The target is a bacterial polymerase beta nucleotidyltransferase domain-containing protein.

Target sequence: MKNKDRINSVSQLSVPIFKRNGVTYAAIFGSFVRSEEKIESDIDFLLEYNEGVSIFDVIGLKRELEEALGRKVDLVSLKYLNRNIRQRVLKEQVRIL

Starting minibinder: MNEYDRLAEALKRILRERGIPDLKNVSVRSEDGLLHLYQNPDEDLTIRANPEEGLIYLDDGGREYVYRYPPSQ

This is the structural model for those sequences.
Amino acid sequence: MKNKDRINSVSQLSVPIFKRNGVTYAAIFGSFVRSEEKIESDIDFLLEYNEGVSIFDVIGLKRELEEALGRKVDLVSLKYLNRNIRQRVLKEQVRIL
Amino acid sequence: MNEYDRLAEALKRILRERGIPDLKNVSVRSEDGLLHLYQNPDEDLTIRANPEEGLIYLDDGGREYVYRYPPSQ
Repeated sequence: MKNKDRINSVSQLSVPIFKRNGVTYAAIFGSFVRSEEKIESDIDFLLEYNEGVSIFDVIGLKRELEEALGRKVDLVSLKYLNRNIRQRVLKEQVRIL
Repeated sequence: MNEYDRLAEALKRILRERGIPDLKNVSVRSEDGLLHLYQNPDEDLTIRANPEEGLIYLDDGGREYVYRYPPSQ
């Protein structure tokens, strides 16, 4: 229940931002979804992008999300997800978009 | 101007000067006081930044280049 409420809150704030910035897939993973986060821990997002999204767009997306969420975020591309952690991340992720 | 906006502006100039095309499917992560902007496993190109110090580090597989973009530029 508490974890579902936290995830729902992040989703409500972040999904509109993702959609207008060309994100086609978004999930939360890492300590946030494992309920291991400390107060003000970073939020890890696993993302896919439309073809036209550039590195400059992703830098701007990070800023916009951090302003909306009041927390630091890491944006990890699903396409280049580290092979050593891929299975764990894909199993633990909570898809929000 | 936000530090991320200044970073993006400086990076755009650097990539244009080096003839590097648009970089896509990127991860942007903070680790060890640095912002990790690009690492493509099919290329020997990595890009990291320290926005607080106005520094961009670009490694092309043979050499690391350091660019400064101070607030007054």

Every structure and binding outcome here comes from computation, and none has been measured in an assay.

Round 1 makes N2Y/S27V in the starting binder. N2, in a loop ahead of the first helix, rests against target R63, while S27 lies on target V76 and hydrogen-bonds to the backbone of S77. The call for this pair is that predicted binding is sharply down, so the starting sequence remains the working design, the best so far and the base for each round. Both new side chains only graze the target, and the backbone hydrogen bonds from binder N25 to target S77 and from binder V26 to target Y49 disappear. Losing the serine hydroxyl may loosen this whole loop, though the tyrosine could share the blame.

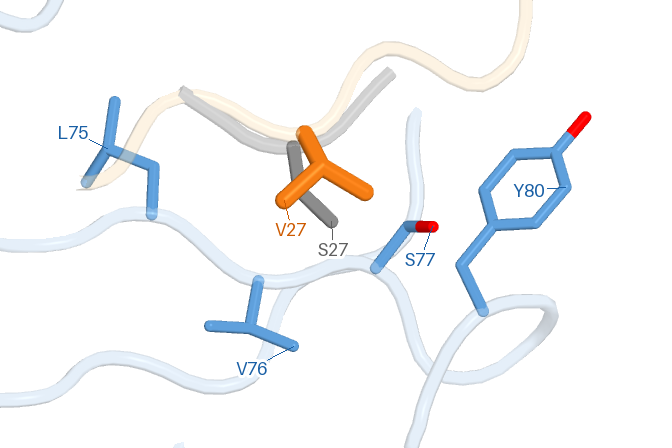
S27V beside target L75, V76, S77 and Y80, with the old side chain in gray, the new one in orange and target residues in blue. These views use one predicted model apiece and draw its polar contacts as dashes; the text follows the consensus of the predictions, so the two can differ.

Round 2 tries N2H alone, again replacing the asparagine that leans on target R63. If you make this replacement, predicted binding goes up, and H2 enters the working design. The histidine touches the same arginine. Its flat ring may suit the guanidinium group, but the contacts alone do not explain the gain.

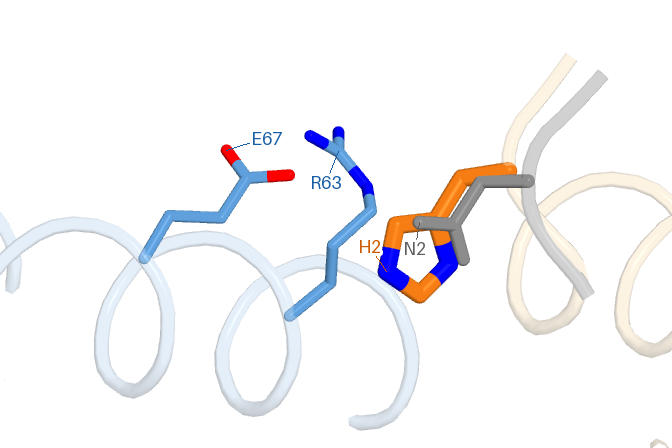
N2H with target R63 and E67.

Round 3 is K12R/V28L. K12, on the first helix, lies against target F56. V28, on the first strand, contacts target V58 and K62 and pairs its backbone with L75. Predicted affinity improves, and both replacements are carried forward. R12 stays on F56, while L28 keeps the valine's contacts and also reaches target I59. The extra carbon plausibly fills the space beside the target helix better, although the arginine may contribute too.

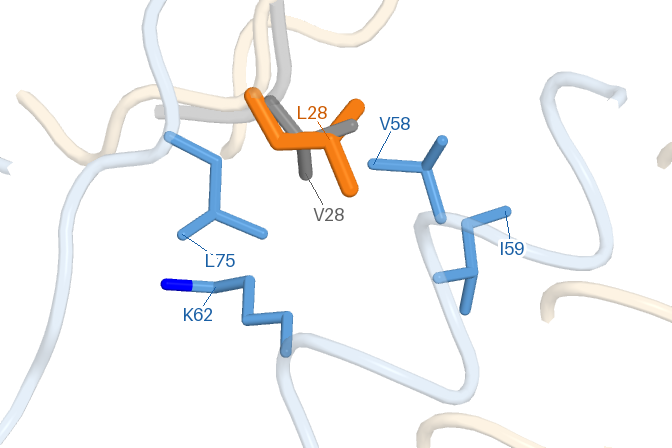
V28L among target V58, I59, K62 and L75.

Round 4 makes two loop replacements, L23F/V26T. L23 sits on target I55 and shares a backbone hydrogen bond with it, while V26 touches target I55 and V58 and bonds through its backbone to Y49. The prediction here is that binding is far down. F23 preserves the leucine's contacts, but T26 retains only I55, and binder K24 loses its hydrogen bond to the backbone of target E51. Threonine has roughly valine's shape, so the suspicion is that its hydroxyl is unwelcome on this greasy surface, though the two changes are not separated.

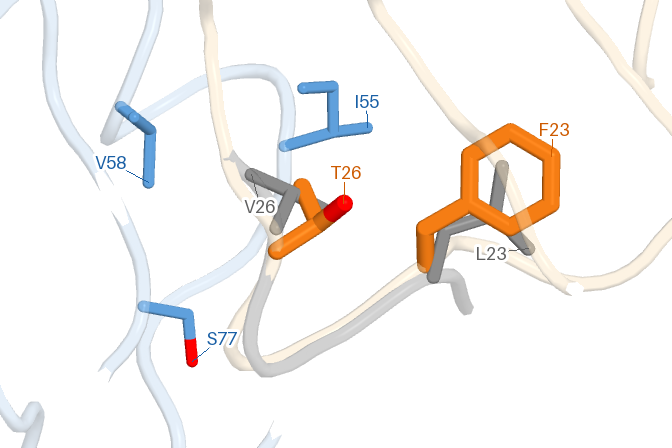
V26T and L23F near target I55, V58 and S77.

Round 5 combines R12N/L15H/L35A. R12 and L15 both meet target F56 from the first helix, and L35, on the second strand, lies along target K62. Make these together and predicted binding falls steeply. The binder no longer settles into a reliable position, so there are no new contacts to read. Each replacement removes nonpolar surface, which probably matters both for covering the target and for holding the binder's fold.

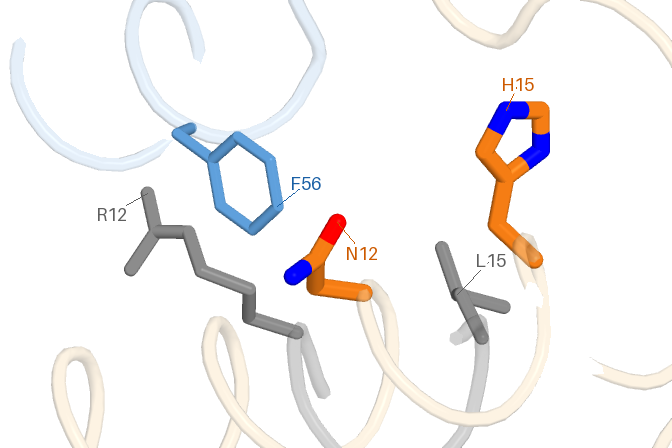
R12N and L15H beside target F56.

Round 6 brings D5Q/L23F/L35F. D5, on the first helix, forms a salt bridge with target R63, L23 holds target I55, and L35 touches target K62. Modelled affinity worsens, and the working design is unchanged. Q5 finds no lasting partner. F23 still touches I55 but without the backbone hydrogen bond, and F35 stays on K62. Binder R29 gains a salt bridge to target D74, while binder H2 leaves R63 and V26 loses target Y49 and V58. Removing the charge opposite R63 is one likely cost, and crowding by the rings may be another.

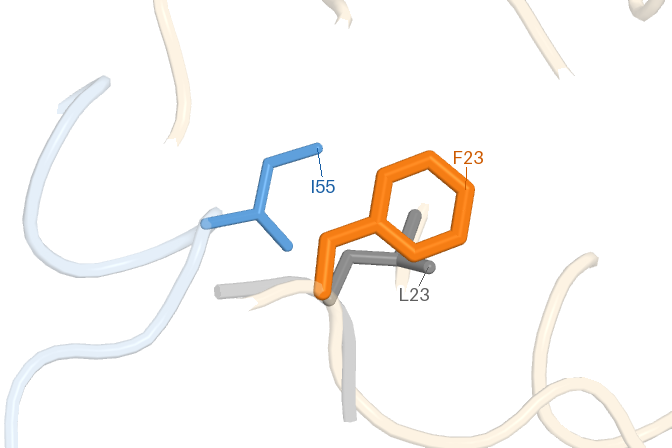
L23F next to target I55.

Round 7 is V26F/L28R. Binder V26 rests on target I55 and V58 and bonds to Y49, and L28 fits against target V58, I59 and K62 while pairing with L75. The call is that computed binding is down by a wide margin. F26 makes no stable contact, and R28 trades the leucine's packing and backbone pairing for a salt bridge with target D74. Hydrogen bonds from binder K24 and N25 go as well. These sites seem to need modest nonpolar side chains, and an ion pair does not appear to compensate.

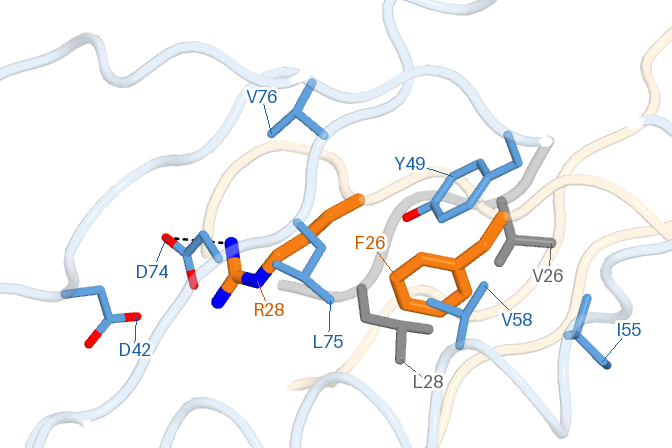
L28R and V26F with target D42, Y49, I55, V58, D74, L75 and V76.

Round 8 tests Y4R/R12Q/L28I. Y4, on the first helix, spans target I59, K62 and R63 and hydrogen-bonds to E66. R12 contacts target F56, and L28 contacts target V58, I59, K62 and L75. With these replacements, expected binding drops heavily. Q12 and I28 reproduce their predecessors' contacts, whereas R4 holds on to nothing and binder H2 slips off R63. That points to position 4, where a broad ring has given way to a positive charge facing the target's lysine and arginine.

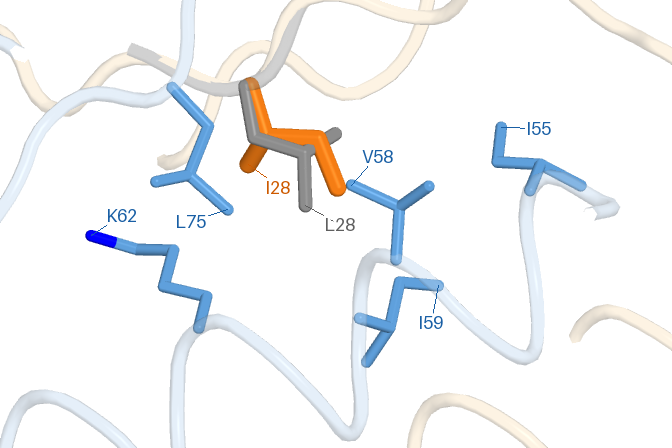
L28I among target I55, V58, I59, K62 and L75.

Round 9 takes L35A by itself, shortening the strand residue that lies along target K62. Predicted affinity worsens greatly. Alanine does not keep the contact, and binder L37 also loses target I59. The leucine probably covers the lysine's hydrocarbon stem and supports neighboring side chains. A loss this large could account for much of round 5.

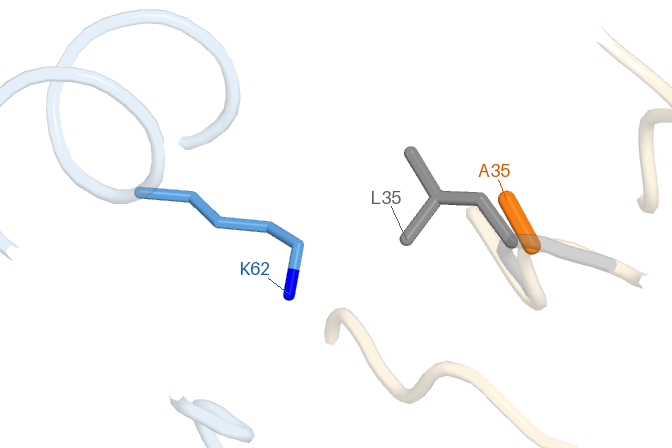
L35A opposite target K62.

Round 10 makes D5I/L11F/Y38L. D5 is the salt-bridge partner of target R63, L11 sits on target I55 and F56 from the same helix, and Y38, on the second strand, only brushes I55. The model's call is that binding is far down. I5 now meets F56, F11 meets I59 instead, and L38 has no persistent contact. Binder H2 loses R63 and binder L23 loses I55 altogether. The changed partners suggest a displaced helix, perhaps from the bulkier ring or the missing salt bridge.

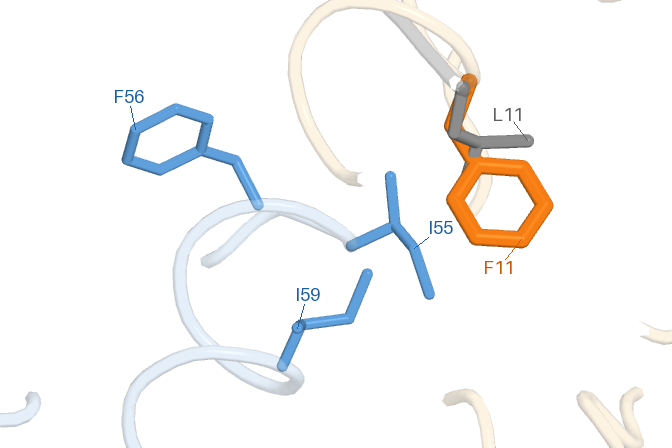
L11F with target I55, F56 and I59.

Round 11 is R29K, on the first strand, where the arginine lies across target D74 and V76. If you make this swap, predicted binding stays about where it is, and the working design keeps R29. Lysine touches the same residues, so the guanidinium group seems to offer nothing special here.

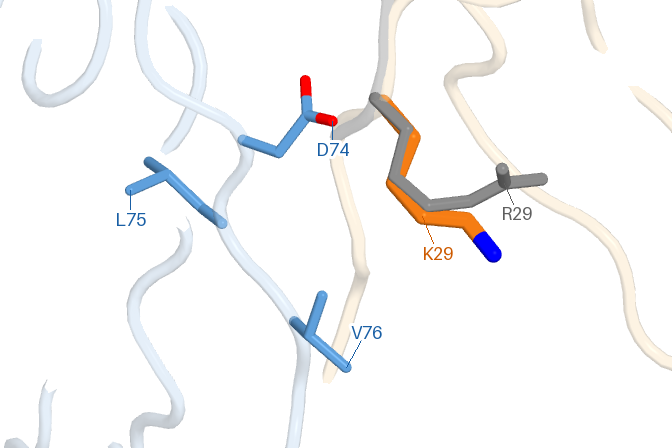
R29K over target D74, L75 and V76.

Round 12 combines A8W/N25E/S27M. A8, on the first helix, is just within reach of target F56 and I59. N25 touches target K79 and Y80 and bonds through its backbone to S77, and S27 meets target V76 and the S77 backbone. Computed affinity is much worse, and the model cannot place the binder with any certainty. Tryptophan may be too large for the gap between the helices, and methionine cannot supply the serine's hydrogen bond, but neither explanation is isolated.

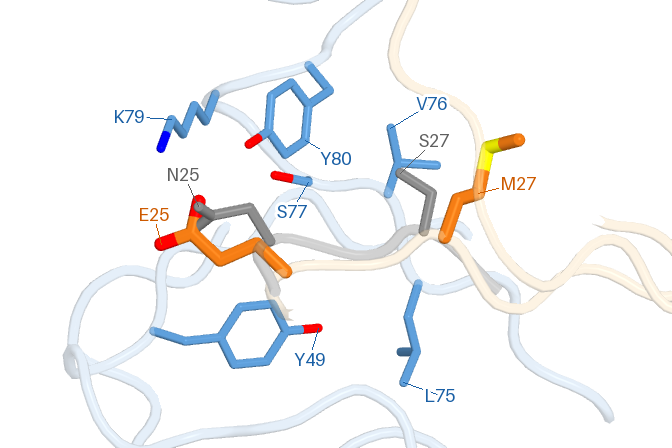
N25E and S27M near target Y49, L75, V76, S77, K79 and Y80.

Round 13 makes the single replacement L15A, trimming a helix residue that contacts target F56. The call for L15A is that predicted binding is sharply down. The alanine falls short of the ring, and binder V26 loses its backbone bond to target Y49. Added contacts, including binder N40 and P41 on target Y80, do not make up the difference. F56 apparently needs a substantial nonpolar partner here, which also fits round 5.

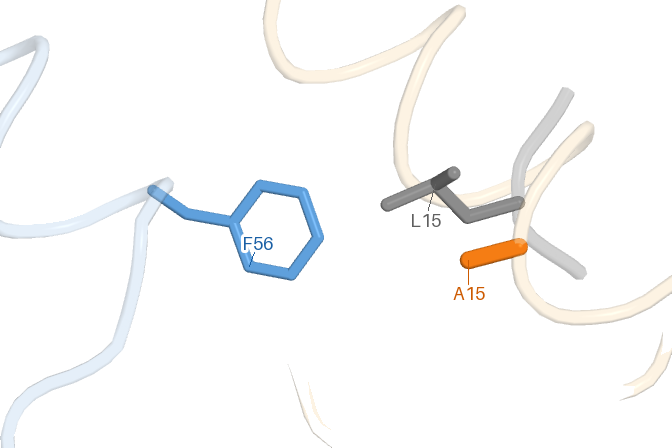
L15A facing target F56.

Round 14 is L23D/N25W/L28F. L23 grips target I55, N25 lies by target S77, K79 and Y80, and L28 meets target V58, I59, K62 and L75. Make all three and modelled binding goes down steeply. F28 retains the leucine's contacts, but the loop rearranges. D23 merely skims target V53 and S54, W25 turns to I55, and binder D22 takes over the backbone bond to I55. Binder K24 and V26 lose their hydrogen bonds. A carboxylate in place of a nonpolar anchor, with a large ring nearby, probably pushes the loop out of register.

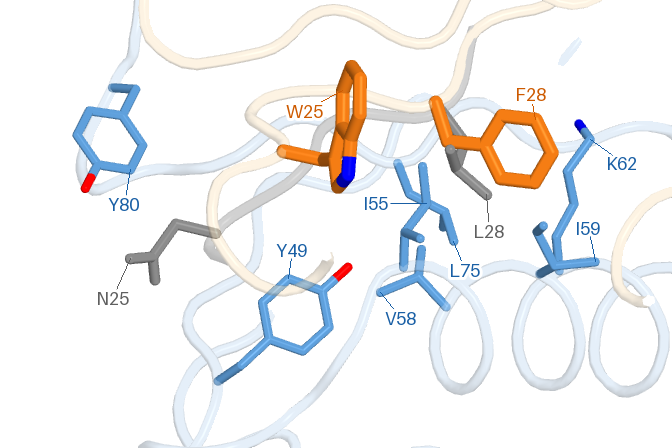
L28F and N25W with target Y49, I55, V58, I59, K62, L75 and Y80.

Round 15 tries Y4I/R12Y. Y4 covers target I59, K62 and R63 and bonds to E66, while R12 lies on target F56. Predicted affinity worsens considerably. Y12 still meets F56, and I4 keeps I59 and R63 but loses K62 and the E66 hydrogen bond. Together with round 8, this suggests that tyrosine's reach and hydroxyl matter at position 4, with the caveat that position 12 changes both times.

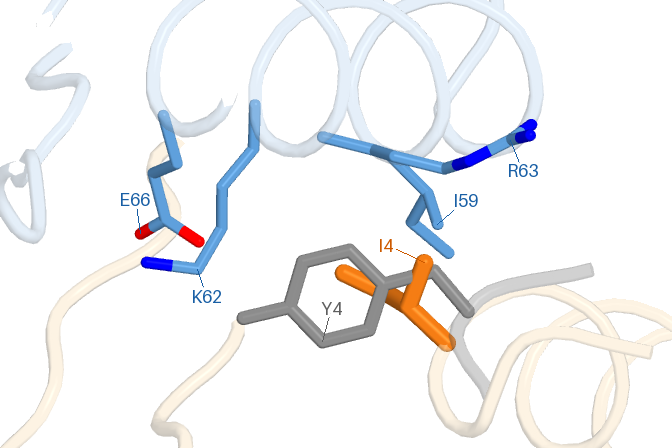
Y4I beside target I59, K62, R63 and E66.

Round 16 makes D22M/L28I/R29Y. D22, in the loop after the first helix, has no consistent target contact. L28 sits against target V58, I59 and K62 and pairs with L75, and R29 crosses target D74 and V76. The call is that predicted binding is up, and all three replacements join the working design. M22 reaches target S54 and F56, I28 keeps the leucine's contacts, and Y29 touches D74 but not V76. Binder N40 and P41 settle on target Y80. Methionine's added cover for F56 is an attractive explanation, though no variant tests it alone.

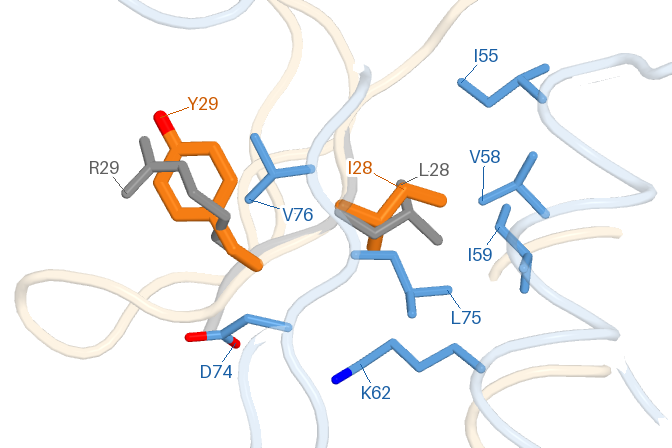
L28I and R29Y with target I55, V58, I59, K62, D74, L75 and V76.

This last design is the best overall. It carries N2H/K12R/D22M/V28I/R29Y relative to the start and is predicted to bind far better, with a confidently modelled interface.

Final sequence: MHEYDRLAEALRRILRERGIPMLKNVSIYSEDGLLHLYQNPDEDLTIRANPEEGLIYLDDGGREYVYRYPPSQ

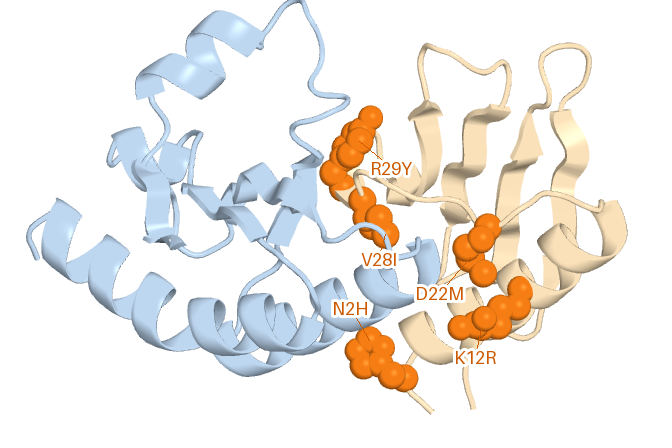
The final complex, with the target in pale blue, the binder in pale orange and side chains that differ from the start as orange spheres.

The predictions favor a binder that covers the target's nonpolar helix face at I55, F56, V58 and I59 with medium-sized hydrophobic side chains: leucines at binder positions 11, 15, 23 and 37, valine at 26, leucine or isoleucine at 28, and probably methionine at 22. Further along that helix, they favor L35 against target K62, Y4 reaching target E66, and D5 and H2 at target R63. Binder residues 23 to 30 should keep their hydrogen bonds to target Y49, E51, I55, D74, L75 and S77, including the one from the small polar S27, while position 29 appears more tolerant.

The clearest things to avoid are alanines at binder positions 15 and 35, each predicted to be very costly alone. On the weaker evidence of combined replacements, the predictions also disfavor polar or charged groups at 23, 26 and 28, bulky rings at 8, 11, 23, 25 and 26, and giving up the tyrosine at 4 or the negative charge at 5.